The target is a VOC family protein from Actinomycetes, possibly a single domain of it.

Target sequence: MMTVSVRYIVDDARVAAAFYRDHLGFRVRMEAGAGFAMLDRDDLRLLLNAPGAGGAGQGDGRRPPEPGGWNRIQLEVDDVAAARARLAEAGVELRSPVLHGNAGSQVLVADPSGNLVELFERATT

Starting nanobody binder, numbered sequentially along the chain: DVQLVESGGGLVQPGGSLRLSCAASGRTSSIVTNGWFRQAPGKAREFVVAIAYDGFTYDAVSLEGRFTISRDNAKNTVYLQINSLRPEDTAVYYCASVVSEEVIRVDELSTYDYWGQGTLVTVSS

The two are predicted to dock like this:
């Protein structure tokens, strides 16, 4: 059985870990201060890594790694409109309205460092 | 009742390399994380590297990639490879293990349930 990991660069791993734990249903498994945290949710391992922390925090040797961009993890939810409303009430930064497509509906939110997370509700059949 | 015994310390020249070993015995199947720490004279014990049960590693002293942890599960032995040794690497090096399944704060001393006696590494000038 293999585990797939995604690494997000974050400003502070302690702050980011609390965000994913408190709002997005992740469990914190391993921490190293503000520099690093390893979380899981279902079959996804999320690695939260501050710039400069550990080998992975060194970037390409020219520039430090930084958070952001449009690539994101997708988390399936039962009701994306309800999830969006709950996150809005909790003060989470929303980056889109509910967007509807053939496969389902989605919303983009941002973590404390500006990385995107997509919440997705499958279309009913 | 896990016992850990470090070996491989000694006097080395600056720029040299050294491999430390940590042999585990007792109820080794309960170990979920191994770590290395070091304590320089007059200083607090500090985190160096850790390896999780699935082989994921994290190193706090990573700026130059000089410290590498590895594990041989068949021999119940964990290694610390130290390259490009500097006088400031002079310290007693300790291996430690975690048998808990809770959140593992790899850089905190209180996280580790079992400790070795330490092995001294002296880097001469």
């Amino acid at each position: 059985m293999m585990t797939v990991s995604v690494r997000y660069i974050v400003d502070d791993a302690r702050v980011a870990a609390a965000f994913y734990r408190d709002h997005l249903g992740f469990r914190v498994r391993m921490e190293a201060g503000a520099g690093f945290a390893m979380l899981d949710r279902d079959d996804l391992r999320l690695l939260l890594n501050a710039p400069g922390a550990g080998g992975a925090g060194q970037g390409d040797g020219r520039r430090p790694p930084e958070p952001g961009g449009w690539n994101r993890i997708q988390l399936e939810v039962d009701d994306v409109a309800a999830a969006r409303a709950r996150l809005a009430e909790a003060g989470v930064e929303l980056r889109s309205p509910v967007l509807h497509g053939n496969a389902g509906s989605q919303v983009l939110v941002a973590d404390p460092s500006g990385n995107l997370v997509e919440l997705f509700e499958r279309a009913t059949t | 009742d896990v016992q850990l015994v470090e070996s491989g310390g000694g006097l080395v020249q600056p720029g040299g390399s050294l491999r430390l070993s940590c042999a585990a015995s007792g109820r080794t199947s309960s170990i979920v994380t191994n770590g290395w720490f070091r304590q320089a004279p007059g200083k607090a014990r500090e985190f160096v590297v850790a390896i999780a049960y699935d082989g994921f590693t994290y190193d706090a002293v990573s700026l130059e990639g000089r410290f590498t942890i590895s594990r041989d599960n068949a021999k119940n032995t964990v290694y610390l490879q130290i390259n490009s040794l500097r006088p400031e690497d002079t310290a007693v090096y300790y291996c430690a293990s975690v048998v808990s399944e809770e959140v593992i704060r790899v850089d905190e001393l209180s996280t580790y349930d079992y400790w070795g006696q330490g092995t001294l590494v002296t880097v001469s000038s």

All structures and binding effects here are computational predictions, not experimental measurements.

## Mutant 1: positions 32, 106 and 107

With Val32→Asp, Val106→Ile and Asp107→Tyr in the binder, predicted binding is much weaker than for the starting design, our current lead. In the lead's CDR3, Val106 rests against target Met30 and Ala32 and shares a backbone hydrogen bond with Glu31. Binder Asp107 touches Ala32 and hydrogen-bonds to the Gly33 backbone, while Val32, in CDR1, makes no lasting contact. The mutant cannot be placed reliably on the target, so contacts do not explain the loss.

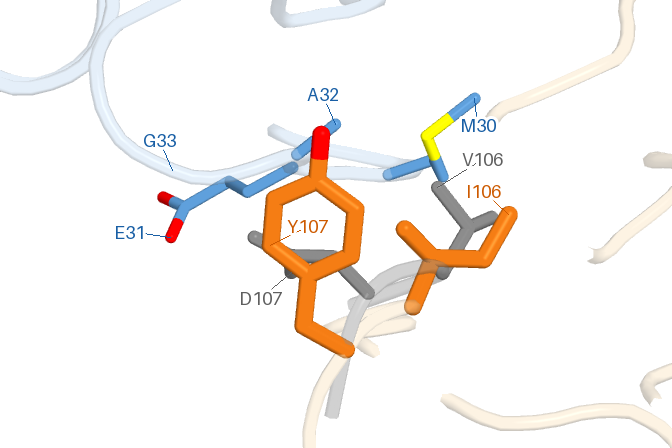
Val106→Ile and Asp107→Tyr beside target Met30, Glu31, Ala32 and Gly33, with old side chains gray, new ones orange and target residues blue. The close-ups each come from a single predicted structure, whose polar contacts are dashed; the text goes by what most predictions agree on, which may be fewer bonds.

## Mutant 2: positions 59 and 107

With Asp59→Glu and Asp107→Glu in place, predicted binding falls. Binder Asp59, in CDR2, and Asp107 hydrogen-bond to the backbone of target Gly55 and Gly33, respectively. Glutamate keeps the charge but adds a carbon, which might disturb such distance-sensitive bonds. The mutant's position is too uncertain to check this.

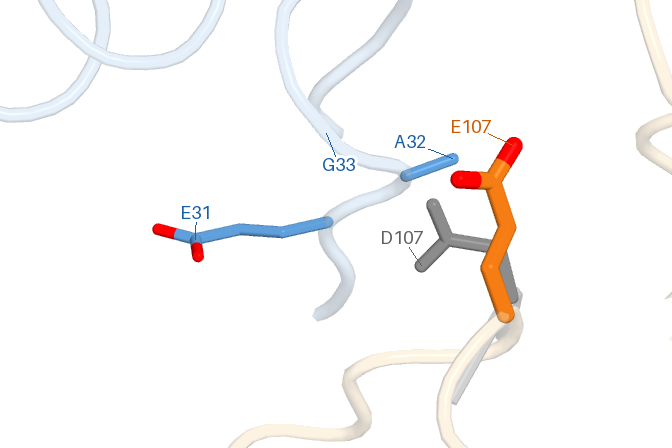
Asp107→Glu beside target Glu31, Ala32 and Gly33.

## Mutant 3: positions 54, 58 and 107

Together, Asp54→Ser, Tyr58→Arg and Asp107→Leu sharply reduce predicted affinity. In the lead's CDR2, Asp54 forms a salt bridge with target Arg45, and Tyr58 lies against target Ala32 and Phe36. Serine lacks the charge, arginine brings one to a nonpolar patch, and leucine's side chain cannot hydrogen-bond to target Gly33. No dependable complex emerges, and any of these could contribute.

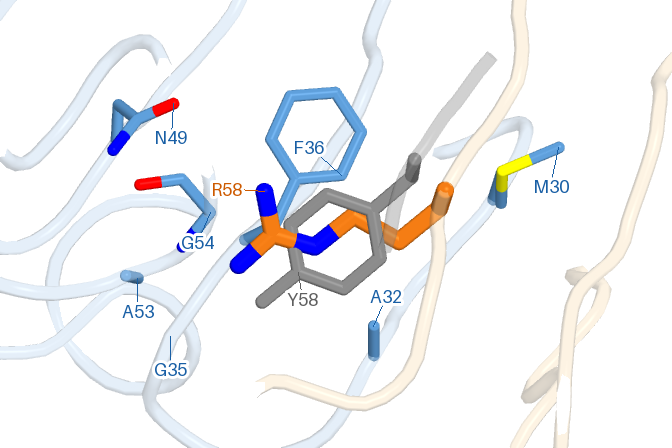
Tyr58→Arg among target residues including Met30, Ala32 and Phe36.

## Mutant 4: positions 52, 54 and 103

Ala52→Asp, Asp54→Ser and Val103→Met place this mutant far below the current lead in predicted binding. Binder Ala52, in CDR2, only grazes target Met30, while Val103, in CDR3, nestles against target Val28 and Glu31. Putting a charge beside methionine while removing the partner of target Arg45 is plausibly costly, though the model settles on no clear arrangement.

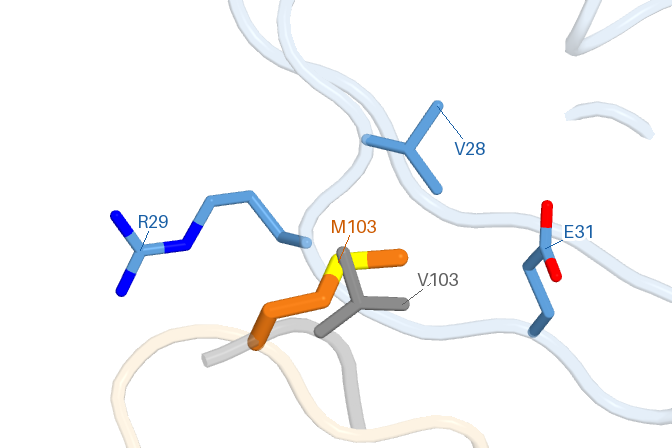
Val103→Met beside target Val28, Arg29 and Glu31.

## Mutant 5: positions 54 and 103

Asp54→Gly with Val103→Met loosens the binder's predicted hold. Glycine cannot pair with target Arg45, and methionine is longer and more flexible than the valine that fits against target Val28. The binding geometry is again unresolved, and the two effects cannot be separated.

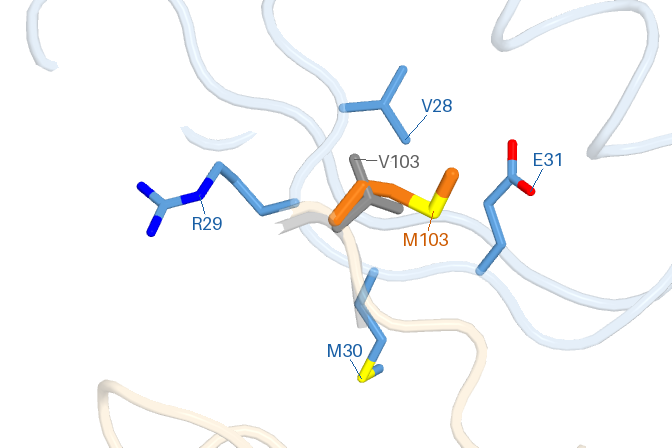
Val103→Met near target Val28, Arg29, Met30 and Glu31.

## Mutant 6: positions 32, 52 and 106

The mutant with Val32→Asp, Ala52→Phe and Val106→Ile is predicted to bind tighter than the current lead. Where alanine hardly reached target Met30, binder Phe52 presses against both Met30 and Met38. Methionine's flexible, polarizable side chain is a good partner for an aromatic ring. Binder Ile106 keeps the Met30 contact and the backbone bond to Glu31, though not the Ala32 contact, and Asp32 finds no steady partner.

Better nonpolar packing is a reasonable inference, but Phe52 is not tested alone. All three substitutions carry forward in the new lead.

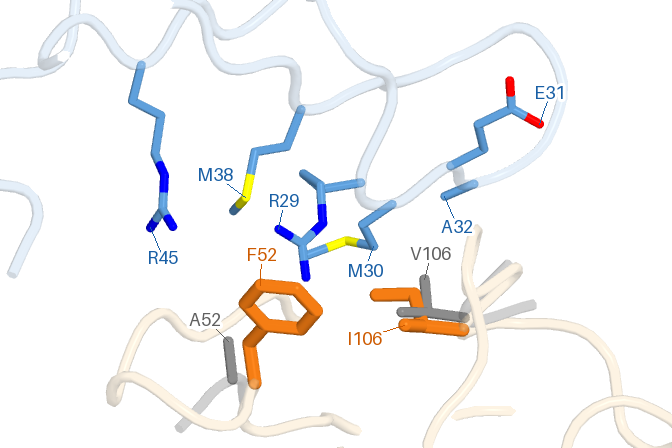
Val106→Ile and Ala52→Phe among target residues including Met30, Glu31, Ala32 and Met38.

## Mutant 7: positions 54 and 104

With Asp54→Ser and Ile104→Lys, predicted binding drops steeply. Binder Ile104, in CDR3, hydrogen-bonds through its backbone to target Arg29 and Glu31. Lysine could in principle keep those bonds, but brings positive charge near Arg29, while serine gives up the Arg45 salt bridge. Without a trustworthy model of the complex, these remain hypotheses.

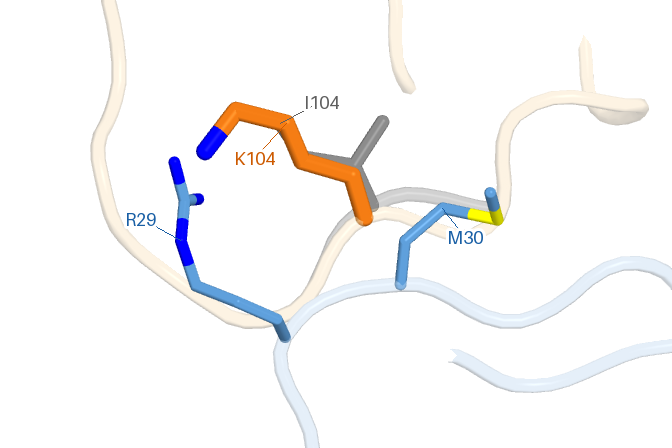
Ile104→Lys beside target Arg29 and Met30.

## Mutant 8: positions 52, 105 and 106

The combination of Phe52→Arg, Arg105→Tyr and Ile106→Phe greatly reduces predicted affinity. It replaces the ring against target Met30 and Met38 with a charge, removes binder Arg105's salt bridge to target Glu31, and adds bulk where Ile106 meets Met30. Each could hurt, but the mutant has no well-defined placement to tell us which does.

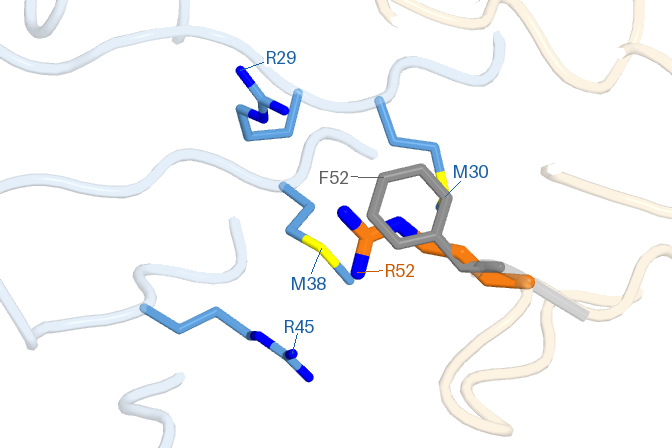
Phe52→Arg among target Arg29, Met30, Met38 and Arg45.

## Mutant 9: positions 107 and 111

Asp107→Tyr and Thr111→Ser, both in CDR3, put this mutant above the current lead in predicted binding. Binder Tyr107 contacts target Ala32 as aspartate did, perhaps with more nonpolar surface. Neither threonine nor serine at 111 engages the target steadily. Elsewhere, binder Tyr58 replaces Phe56 against target Met30. Both substitutions join the lead.

Notice that this lead contains every substitution from mutant 1, now with Phe52 and Ser111. A substitution's value can depend on the surrounding sequence.

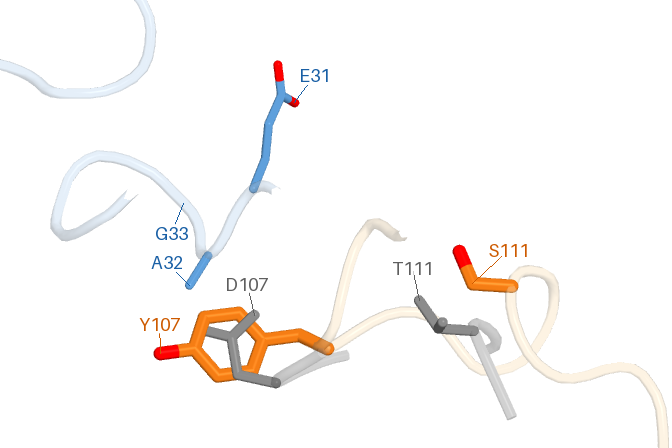
Asp107→Tyr and Thr111→Ser, shown with target Glu31, Ala32 and Gly33.

## Mutant 10: positions 54 and 56

Asp54→Glu with Phe56→Met gives a looser predicted hold. Binder Glu54 preserves the salt bridge to target Arg45. In CDR2, Phe56 lies against target Phe36, Met38 and Leu47; methionine keeps the latter two and reaches Arg45, but loses Phe36. Binder Val61 gains contact with target Gly54. The missing aromatic pairing may explain the loss, although the longer acid could also fit less well.

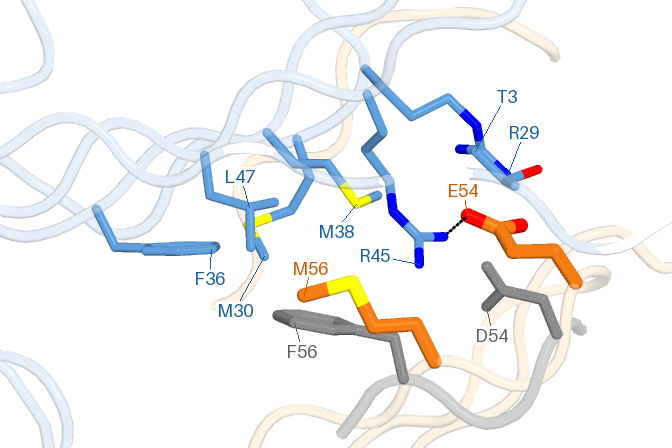
Phe56→Met and Asp54→Glu among target residues including Phe36, Met38, Arg45 and Leu47.

## Mutant 11: positions 32 and 107

Reverting through Asp32→Val and Tyr107→Asp yields weaker predicted binding than the current lead. In this lead, binder Asp32 forms a salt bridge with target Arg29, which valine cannot. Binder Asp107 still touches target Ala32, but Tyr58 loses target Met30. Either reversion, or both, could be responsible.

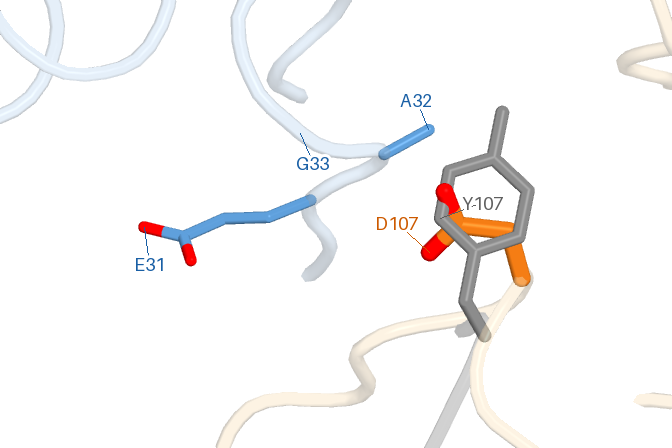
Tyr107→Asp beside target Glu31, Ala32 and Gly33.

## Mutant 12: positions 53 and 107

With Tyr53→Gly and Tyr107→Asp, predicted binding declines. Binder Tyr53, in CDR2, only brushes target Arg29 and Arg45, and glycine makes no stable contact. Binder Asp107 keeps target Ala32 and regains the bond to Gly33, while Phe56 and Val61 gain contact with target Met30 and Ala53, respectively. However, the Asp32 salt bridge and Tyr58's contact with Met30 disappear. A new hydrogen bond need not mean a better interface.

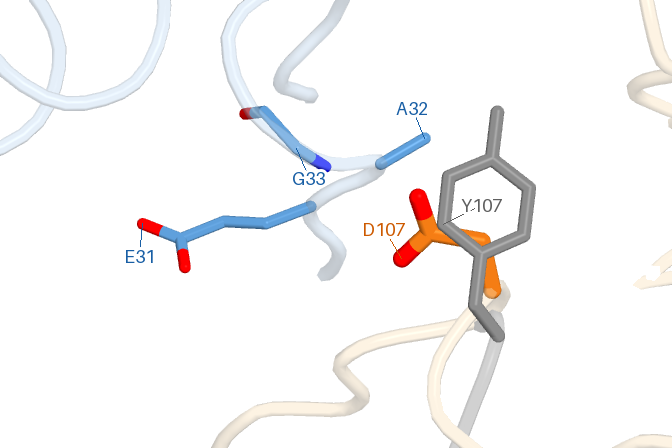
The Tyr107→Asp substitution with target Glu31, Ala32 and Gly33.

## Mutant 13: positions 32 and 54

Asp32→Ser with Asp54→Asn lowers predicted affinity substantially. Binder Ser32 loses target Arg29, and Asn54 merely skims target Met38 and Arg45. Binder Ile104 also loses contact with target Met30. Asparagine is nearly aspartate's shape but uncharged, so the result suggests that charge matters at one or both positions.

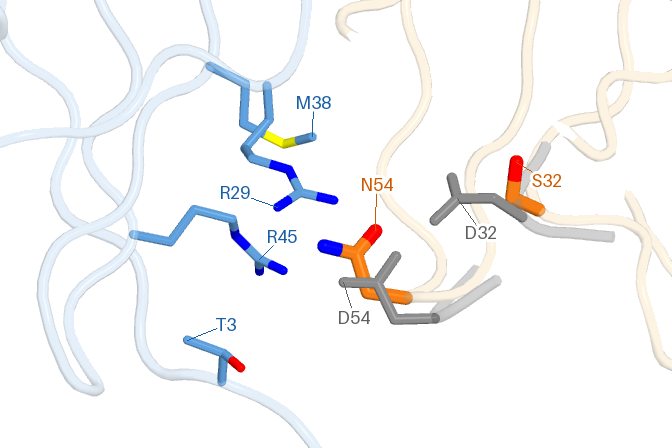
Asp54→Asn and Asp32→Ser with target Thr3, Arg29, Met38 and Arg45.

## Mutant 14: positions 104 and 107

Ile104→Thr and Tyr107→Ile rank below the current lead in predicted binding. Binder Thr104 keeps the backbone bonds to target Arg29 and Glu31 but, being smaller and more polar, no longer rests on Met30. Binder Ile107 still meets target Ala32. The gains at Phe56 and Val61 and losses at Asp32 and Tyr58 seen in mutant 12 recur. Since Tyr58 leaves Met30 whenever Tyr107 is replaced, the ring at 107 may help seat the binder.

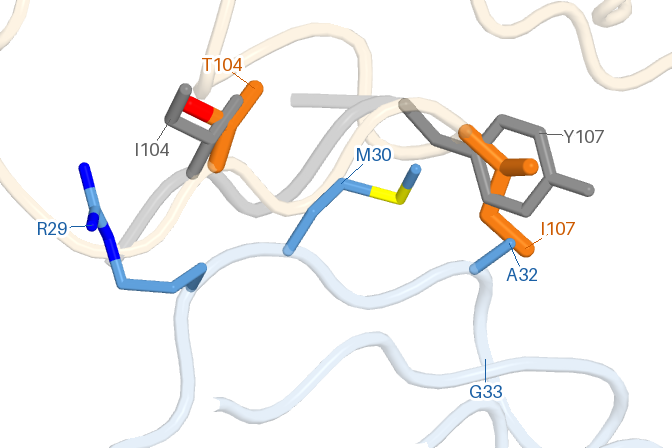
Ile104→Thr and Tyr107→Ile beside target Arg29, Met30, Ala32 and Gly33.

## Mutant 15: positions 33 and 53

Thr33→Leu, in CDR1, with Tyr53→Gly tightens the predicted hold. Neither residue at binder position 33 makes steady target contact, and Gly53 gives up tyrosine's glancing touch on target Arg29 and Arg45. Yet binder Phe52 now reaches Arg29, so the benefit may be indirect. Gly53 also appears in the weaker mutant 12, so it cannot simply take the credit. Both substitutions are retained.

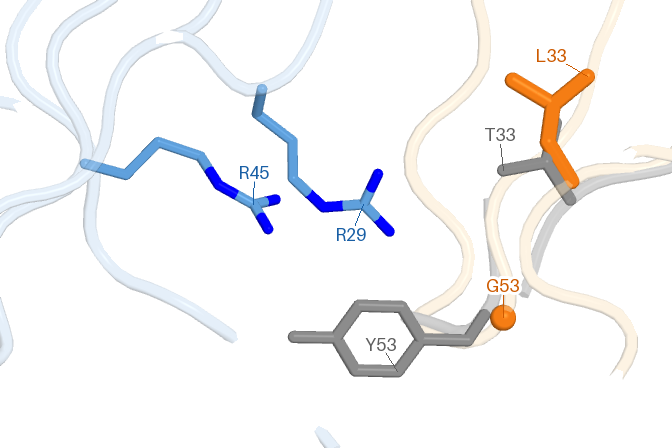
Tyr53→Gly and Thr33→Leu, shown with target Arg29 and Arg45.

## What the target favors

Mutant 15 is the best design overall, differing from the start by Asp32, Leu33, Phe52, Gly53, Ile106, Tyr107 and Ser111. Its predicted binding is far stronger than the starting design's, with moderate confidence in the modelled interface.

Final sequence: DVQLVESGGGLVQPGGSLRLSCAASGRTSSIDLNGWFRQAPGKAREFVVAIFGDGFTYDAVSLEGRFTISRDNAKNTVYLQINSLRPEDTAVYYCASVVSEEVIRIYELSSYDYWGQGTLVTVSS

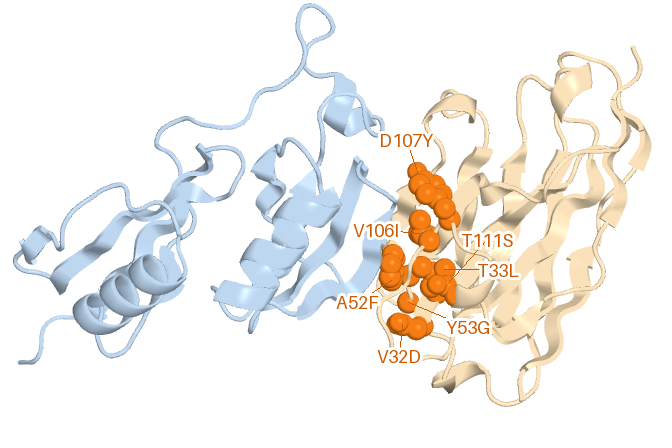
The final complex, with the target pale blue, the binder pale orange and side chains that differ from the start as orange spheres.

The predictions favor a binder that covers the target's nonpolar strand surface: Met30, Ala32, Phe36, Met38 and Leu47. Aromatic residues at binder positions 52, 56, 58 and 107 suit it, along with isoleucines at 104 and 106, whose backbones also hydrogen-bond to the target strand carrying Arg29 and Glu31. Binder Val103 adds contact with target Val28.

Around this surface, they favor complementary charges: binder Asp54 for target Arg45, Asp32 for Arg29, and Arg105 for Glu31. Every mutant replacing Asp54 fares worse, though always alongside other substitutions. With the same caveat, the predictions argue against neutralizing these charges, putting charged residues at binder positions 52, 58 or 104, or giving up the rings at 56 and 107.